Client: The target is a nucleotidyltransferase from Pseudomonadota: MLPLQADQLDTMDDDAIQAWDQFILRFTKLQDSMGGTLFNALLRYLQEPYEHRPMIDKLNRLEQLGFVDNVTRWQEVRALRNQFSHDYPEDNYIKASYLNEAVATIAYLASILDNIASIIESIEQQGKSV

The starting nanobody, numbered sequentially along its chain, is: QVQLVESGGGLVQAGGSLRLSCAASERTGGFVVMGWFRQAPGKEREFVAAIRLILGSTDYADSVKGRFTISRDNNKNTISLQMNSLKPEDTAVYYCAAAHLSLYTTREEEYDHWGQGTQVTVSS

In silico complex, binder last:
């Protein structure tokens, strides 16, 4: 049940623990794919010449265009992803906090994806009318 | 139920310093944010400072930036607020708060655990 508390992690069976580990793996892959692939493909599709620019320039441009709502929040999500890739905690009290933070960032990542999908659908509908 | 206990309040002259501390009555698992709010007499409670416990990032109200520093003690599950260059306007009851889920650290409704508060009084 969300948000997690540490005593819930102590009482989870092995299947539930494995499901949370899969969630973390997919969370990190999602953010990597968005930052490393999706944002570059989006800027290329929009004919924006940012392919060789620093990531912060890409993020600022995507924010200007309305795709990314808060660059500072994206950077915090990136830091969380890095923690899961390098320093994932074994202590259930710390792990519960990491998982709850990851859940909060899913809503943020989903909002970016929904916004991208909505804007792209609008662009493609305009192109079809020609 | 986890209870938050503040300490370190008191009376201090303007320009002085105080250090507030907040400790959980039990081990704090699942919290993502801890922070400080304050309420002066006749005013609504306002945000002061917060720290994301995993990420380490901090937020401050504009009125306290550069004077107050929030920190966490990784060994004790305790947060502290170092208050320097205190002004009479800083006089308030200071509340520790914690949240298991927080998208916006400045919004008090996202905090699900609260301390009883500690009085800070800054005299001229």
């Amino acid at each position: 049940m969300l948000p997690l508390q540490a005593d819930q992690l102590d009482t989870m069976d092995d299947d539930a623990i494995q499901a949370w580990d899969q969630f973390i793996l997919r969370f990190t892959k999602l953010q990597d794919s968005m930052g490393g692939t999706l944002f570059n493909a989006l800027l290329r599709y929009l004919q924006e010449p940012y392919e060789h620019r620093p990531m912060i320039d890409k993020l600022n441009r995507l924010e200007q265009l309305g795709f990314v709502d808060n660059v500072t929040r994206w950077q915090e999500v990136r830091a969380l992803r890095n923690q899961f890739s390098h320093d994932y905690p074994e202590d259930n009290y710390i792990k519960a906090s990491y998982l709850n933070e990851a859940v909060a960032t899913i809503a943020y990542l989903a909002s970016i994806l929904d916004n991208i999908a909505s804007i792209i659908e609008s662009i493609e509908q305009q192109g079809k009318s020609v | 139920q986890v209870q938050l206990v503040e300490s370190g309040g008191g009376l201090v002259q303007a320009g002085g310093s105080l250090r507030l501390s907040c400790a959980a009555s039990e081990r704090t698992g699942g919290f993502v944010v801890m922070g400080w709010f304050r309420q002066a007499p006749g005013k609504e409670r306002e945000f002061v400072a917060a720290i994301r416990l995993i990420l380490g990032s901090t937020d401050y109200a504009d009125s306290v930036k550069g004077r107050f520093t929030i920190s966490r003690d990784n060994n004790k599950n305790t947060i502290s607020l170092q208050m320097n260059s205190l002004k009479p306007e800083d006089t308030a009851v200071y509340y520790c708060a914690a949240a298991h889920l927080s998208l916006y650290t400045t919004r008090e409704e996202e905090y699900d655990h609260w301390g009883q508060g500690t009085q800070v009084t800054v005299s001229s």

Consultant: All the structures and outcomes here are computed predictions, and real binding may differ.

Client: What does R27Y, in the binder's CDR1, do?

Consultant: It is computed to be favorable. The starting nanobody has no reliable placement on the target, whereas this variant settles with Tyr27 against the target's Tyr93. An aromatic ring probably suits that neighbor better than a flexible, charged arginine does. This variant becomes the current lead.

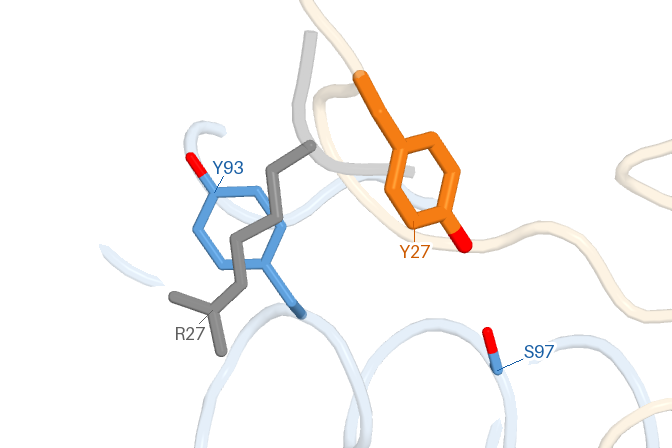
R27Y near target Tyr93 and Ser97, with the old binder laid onto the new pose, the old side chain gray, the new one orange and target residues blue. In every panel, a dashed line is a polar contact in that particular model; the text counts only contacts that most of the models share.

Client: How about Y27S with F31L, both in CDR1?

Consultant: The calculation disfavors the pair. In the current lead, Tyr27 rests on target Tyr93 and the backbone of Phe31 hydrogen bonds to target Ser97. With both rings replaced, the binder's placement becomes uncertain. Either change could be responsible, and neither is kept.

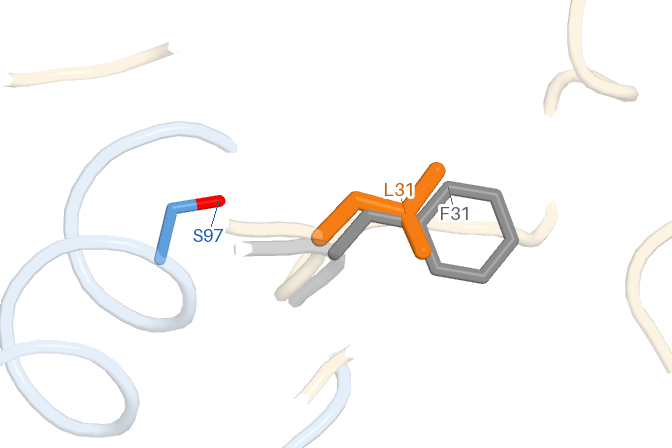
F31L beside target Ser97.

Client: And Y27G alone?

Consultant: That is strongly disfavored, and no dependable pose remains. Glycine offers no side chain to target Tyr93, and its extra backbone freedom may also loosen CDR1. The binder keeps Tyr27.

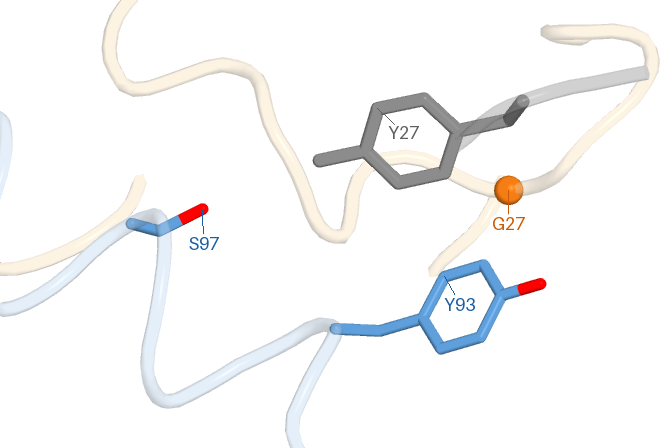
Y27G laid onto the earlier pose, with target Tyr93 and Ser97.

Client: In CDR3, what happens with L101Y?

Consultant: It is computed to be highly unfavorable. The binder's Leu101 sits against Val103 and Ala104, small nonpolar residues on a target helix, while the tyrosine variant cannot be placed with confidence. A longer, rigid side chain with a polar tip may fit that surface poorly.

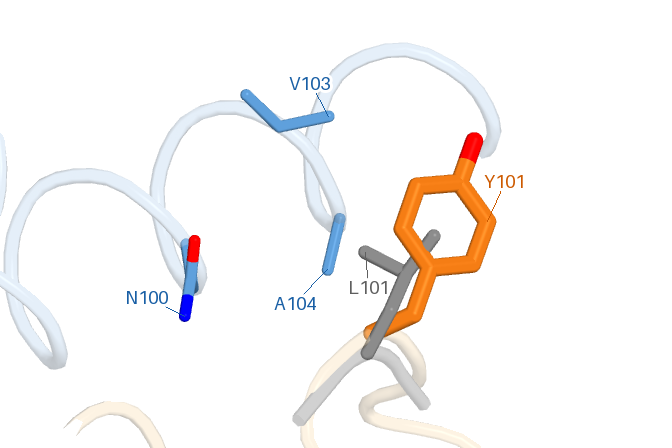
L101Y with target Asn100, Val103 and Ala104.

Client: What about H100V together with R107E in the same loop?

Consultant: This pair is strongly disfavored, leaving no settled arrangement of the complex. In the current lead, His100 touches target Pro3 and its backbone hydrogen bonds to target Asn100, while the binder's Arg107 has no consistent partner. Losing the histidine is the more obvious suspect, but the charge reversal could matter indirectly, and this variant cannot separate them.

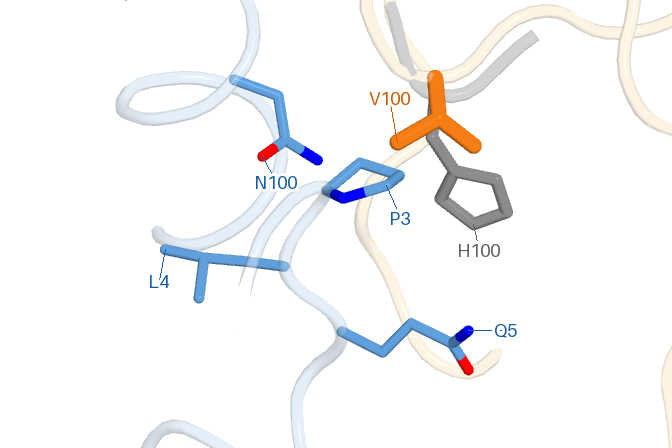
H100V laid onto the earlier pose, with target Pro3, Leu4, Gln5 and Asn100.

Client: How does F31H fare?

Consultant: It comes out as highly unfavorable, with no trustworthy pose. The binder's Phe31 bonds to target Ser97 through its backbone, which histidine could also do, so that contact does not explain the result. Perhaps the nonpolar ring helps hold CDR1 in shape.

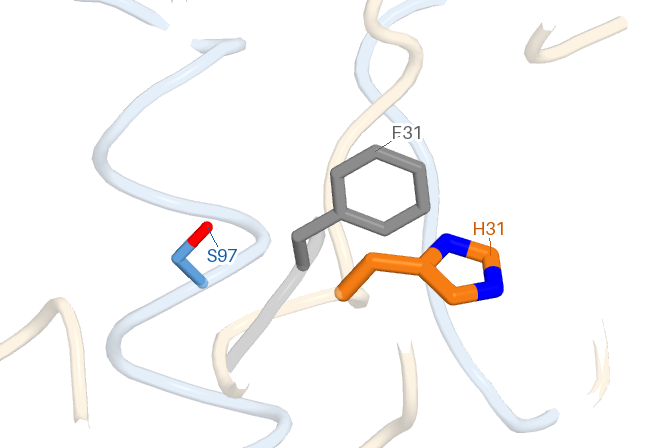
F31H laid onto the earlier pose, beside target Ser97.

Client: What does H100Y give?

Consultant: It is computed to be about neutral. Tyrosine keeps the contact with target Pro3 and reaches Gln5, but the backbone hydrogen bond to target Asn100 disappears. Nearby, binder Leu101 gains target Pro3 and Asn100, binder Leu103 gains target Tyr108, and both leave target Ala104. The gains and losses seem to cancel, and the current lead keeps His100.

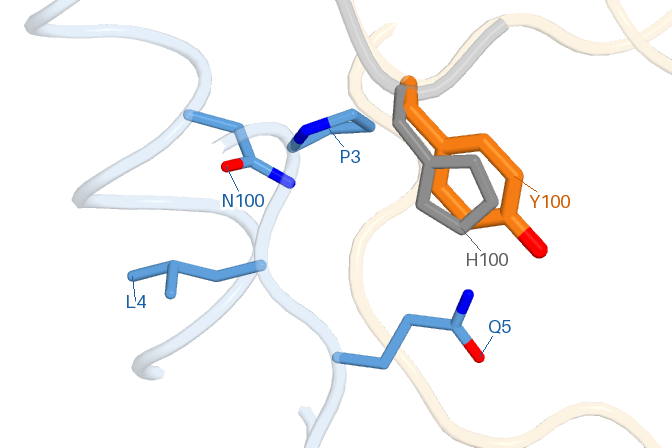
H100Y with target Pro3, Leu4, Gln5 and Asn100.

Client: And L103W, also in CDR3?

Consultant: The calculation strongly favors it. Leucine touches target Ala104 and Ala107, whereas tryptophan spreads across Arg73, Val77, Ala104, Thr105 and Tyr108. Its broad ring spans two target helices, plausibly filling space that leucine leaves open.

The surroundings adjust too. Binder Asp59 gains a salt bridge to target Arg73, and binder Arg52 no longer sits close to that like charge. Binder Leu101 trades target Ala104 for Pro3 and Asn100. The current lead now carries R27Y and L103W.

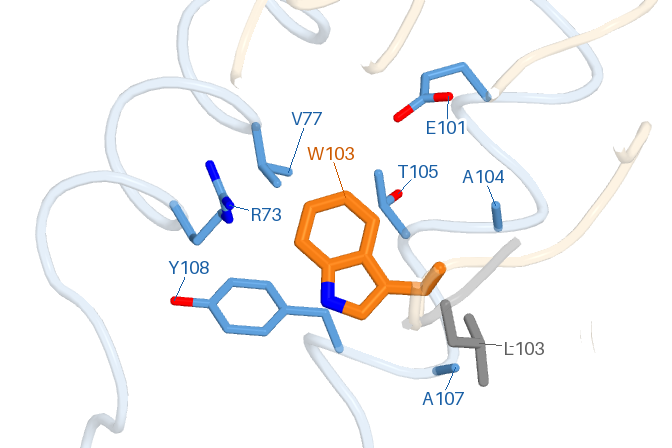
L103W among target Arg73, Val77, Glu101, Ala104, Thr105, Ala107 and Tyr108.

Client: What comes of combining L101F and Y104F?

Consultant: Together they are computed to be unfavorable. Binder Leu101 now lies against target Leu2, Pro3, Asn100 and Val103; phenylalanine keeps only Val103 of these and adds Ala104. At binder position 104, tyrosine grazes target Ala107 and Ser111, while phenylalanine rests more fully on Ala107. Lost packing near the target's N terminus may outweigh that gain, though the two effects are not separated.

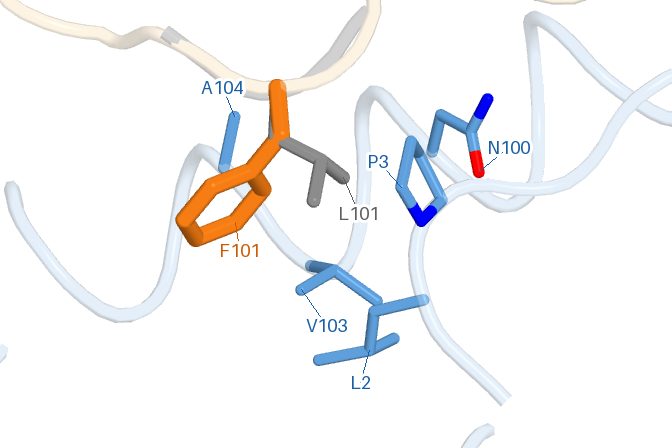
L101F with target Leu2, Pro3, Asn100, Val103 and Ala104.

Client: Back in CDR1, what about Y27W?

Consultant: It is disfavored. In the current lead, Tyr27 only brushes target Tyr93 and Ser97, and tryptophan makes fuller contact with Tyr93. The contacts therefore do not account for the outcome, a reminder that more packing need not make a better design.

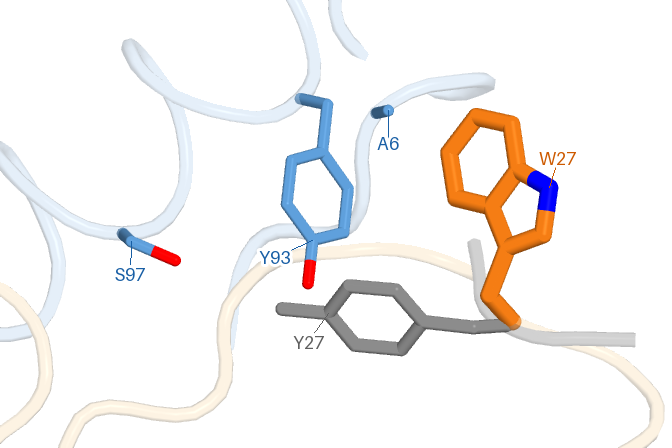
Y27W with target Ala6, Tyr93 and Ser97.

Client: How does D59H in CDR2 turn out?

Consultant: The change is computed to be unfavorable. Histidine hydrogen bonds to target Glu76 but gives up aspartate's salt bridge to target Arg73, which again lies near binder Arg52. Binder Ile54 loses target Glu101, and Trp103 loses target Ala104. New contacts, from binder Leu55 to target Leu80 and from the Trp103 backbone to Arg73, apparently do not compensate. A negative charge here probably helps the two arginines share the interface.

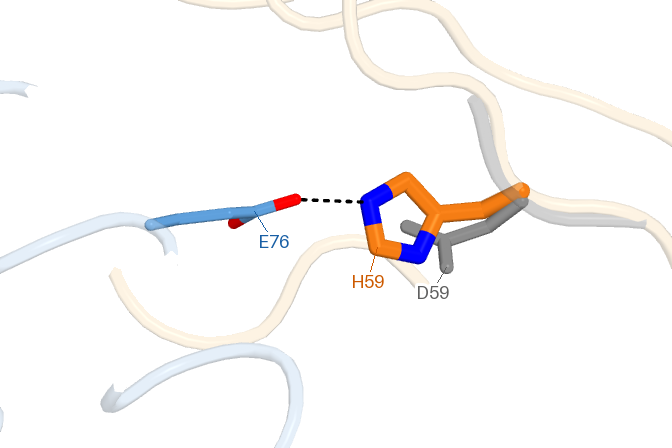
D59H beside target Glu76, with the old binder laid onto the new pose.

Client: And Y104N in CDR3?

Consultant: The calculation disfavors it. Tyrosine only skims target Ala107 and Ser111, and asparagine makes no lasting contact. Elsewhere, binder Asp59 loses its salt bridge, binder Arg52 comes near target Arg73, and binder Ile54 and Trp103 lose target Glu101 and Ala104, respectively. The tyrosine may help position the binder despite touching little itself.

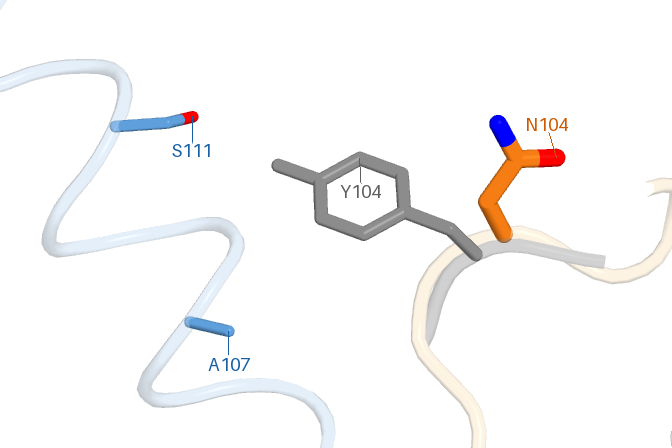
Y104N with target Ala107 and Ser111.

Client: What does H100V do by itself on the current lead?

Consultant: It is computed to be highly unfavorable. Valine still touches target Pro3, as histidine does, and adds Asn100, so the contacts offer no clear explanation. Since tyrosine is tolerated on the earlier lead, this position may prefer a flat ring to a side chain that branches close to the backbone.

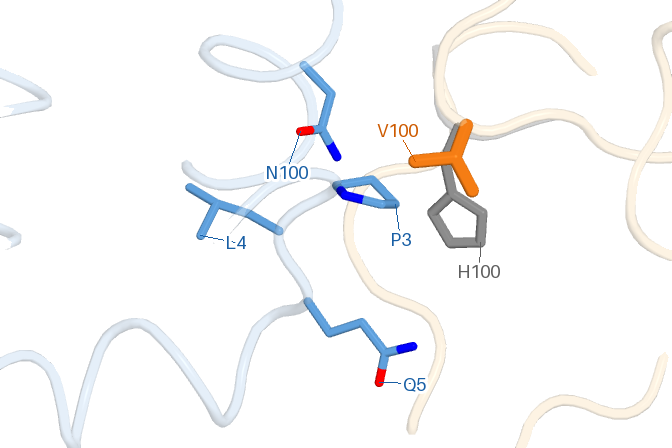
H100V with target Pro3, Leu4, Gln5 and Asn100.

Client: And L101Y, now that the binder has Trp103?

Consultant: It is again disfavored. This time a pose survives, but tyrosine touches only target Pro3, giving up leucine's contacts with Leu2, Asn100 and Val103. Along with the pair containing L101F, this suggests that a compact aliphatic side chain fits here better than a ring.

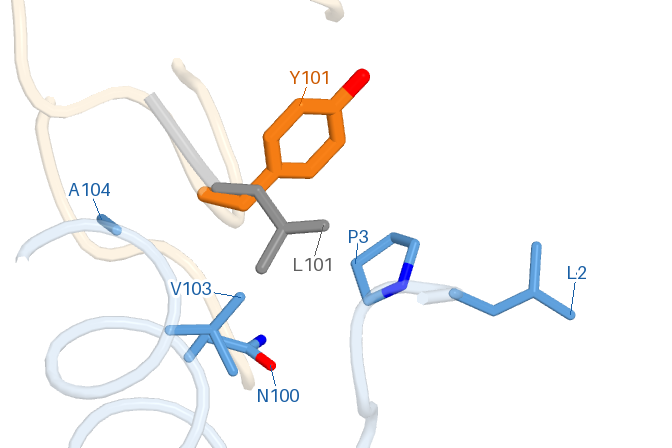
L101Y with target Leu2, Pro3, Asn100, Val103 and Ala104.

Client: What is the effect of R52N in CDR2?

Consultant: The calculation strongly disfavors it. Binder Arg52 forms a salt bridge with target Glu101, and with the shorter, neutral asparagine the binder has no convincing placement. That charge pair appears to be an anchor, even though the same arginine approaches target Arg73 in some variants.

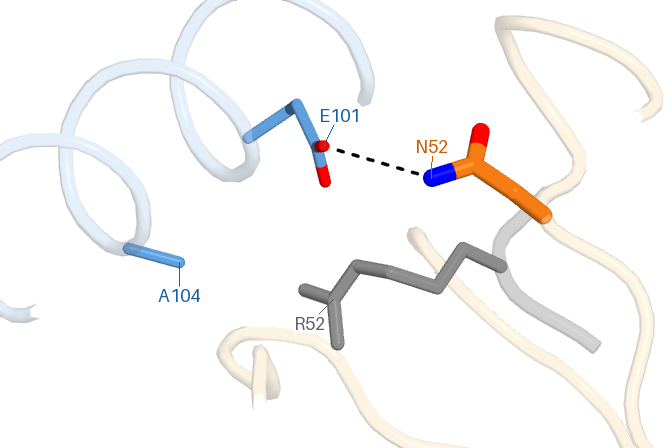
R52N with target Glu101 and Ala104.

Client: How about T28N in CDR1 with H100Y in CDR3?

Consultant: The combination is computed to be favorable. Like threonine, Asn28 lies against target Gln5 and shares a backbone-to-backbone hydrogen bond with Ala6. It gives up the hydrogen bond to Gln5, but touches and hydrogen bonds to target Asp7, a suitable partner for an amide. Binder Tyr100 adds target Gln5 to the existing Pro3 contact, and binder Leu55 gains target Leu80.

H100Y alone is neutral on an earlier lead, which hints at a role for Asn28, but the background differs and neither change can take sole credit. Both join the current lead.

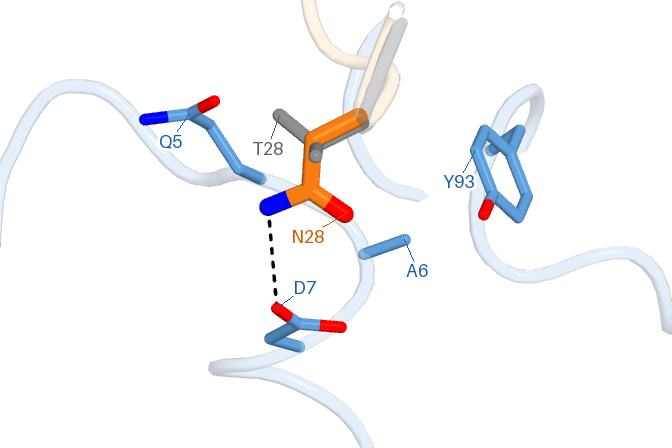
T28N with target Gln5, Ala6, Asp7 and Tyr93.

Client: What if Y27R and W103L restore those two starting residues?

Consultant: That is strongly disfavored. Binder Arg27 grazes target Tyr93, where tyrosine's contact is already light. Binder Leu103 touches only target Ala107, abandoning tryptophan's whole patch. The binder also loses the Asp59 salt bridge and the Ile54 contact with target Glu101, and its Arg52 nears target Arg73, although its Ser57 gains packing against target Glu76. The contacts point mainly to the loss of tryptophan, but Y27R may contribute.

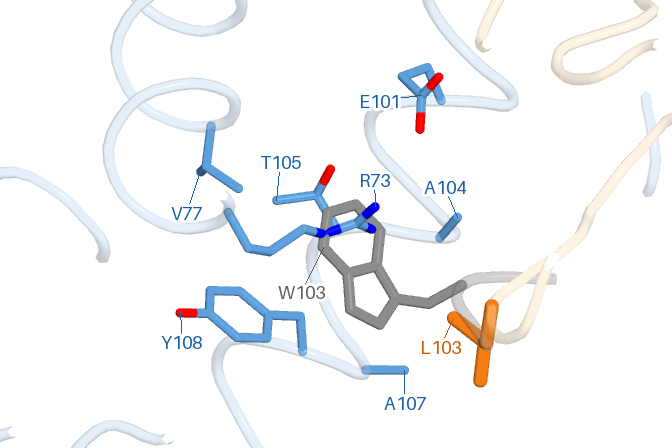
W103L among target Arg73, Val77, Glu101, Ala104, Thr105, Ala107 and Tyr108.

Client: And V32I in CDR1 with R52D in CDR2?

Consultant: This variant is computed to be highly unfavorable and lacks a reliable pose. In the current lead, Val32 sits against target Asn100 and Glu101, and Arg52 pairs with that same glutamate. Aspartate would replace attraction with likely repulsion, consistent with the R52N result, though the bulkier isoleucine may also interfere.

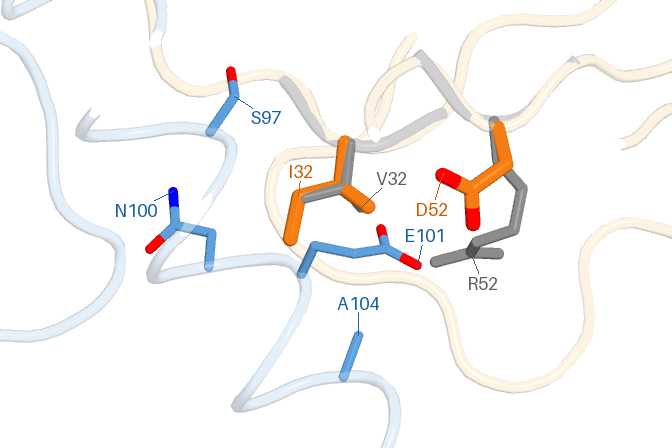
V32I and R52D laid onto the earlier pose, with target Ser97, Asn100, Glu101 and Ala104.

Client: Which design is best overall?

Consultant: The one carrying R27Y, T28N, H100Y and L103W. The calculation strongly favors it over the start, and its interface is predicted with moderate confidence. Its sequence is: QVQLVESGGGLVQAGGSLRLSCAASEYNGGFVVMGWFRQAPGKEREFVAAIRLILGSTDYADSVKGRFTISRDNNKNTISLQMNSLKPEDTAVYYCAAAYLSWYTTREEEYDHWGQGTQVTVSS

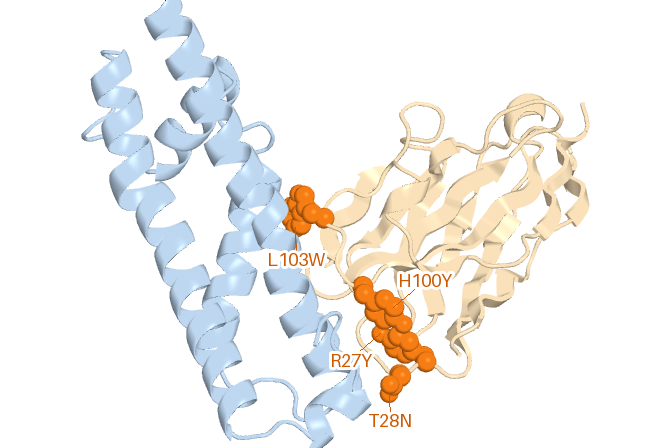
The final complex, with the target pale blue, the binder pale orange and side chains that differ from the start as orange spheres.

Client: So what does this target want from a binder?

Consultant: In CDR3, the predictions favor tryptophan at 103, spanning the target helices from Arg73 and Val77 to Tyr108. They prefer leucine at 101, against target Pro3, Asn100 and Val103, and a ring at 100 beside target Pro3.

In CDR2, they favor complementary charges: Arg52 for target Glu101 and Asp59 for target Arg73. Between these positions, the binder's Ile54 and Leu55 supply nonpolar packing, and its Ser57 hydrogen bonds to target Glu76.

In CDR1, the favored design has tyrosine at 27 near target Tyr93, and asparagine at 28, introduced alongside Tyr100, reaching target Asp7. The backbones of binder Gly30 and Phe31 bond to target Ser97, while binder Val32 covers target Asn100 and Glu101.

The predictions argue against removing the binder's charge at 52 or 59, and against valine at 100, tyrosine at 101, or glycine or tryptophan at 27. They also favor keeping the binder's Phe31 and Tyr104, whose rings seem to matter more than their direct contacts suggest.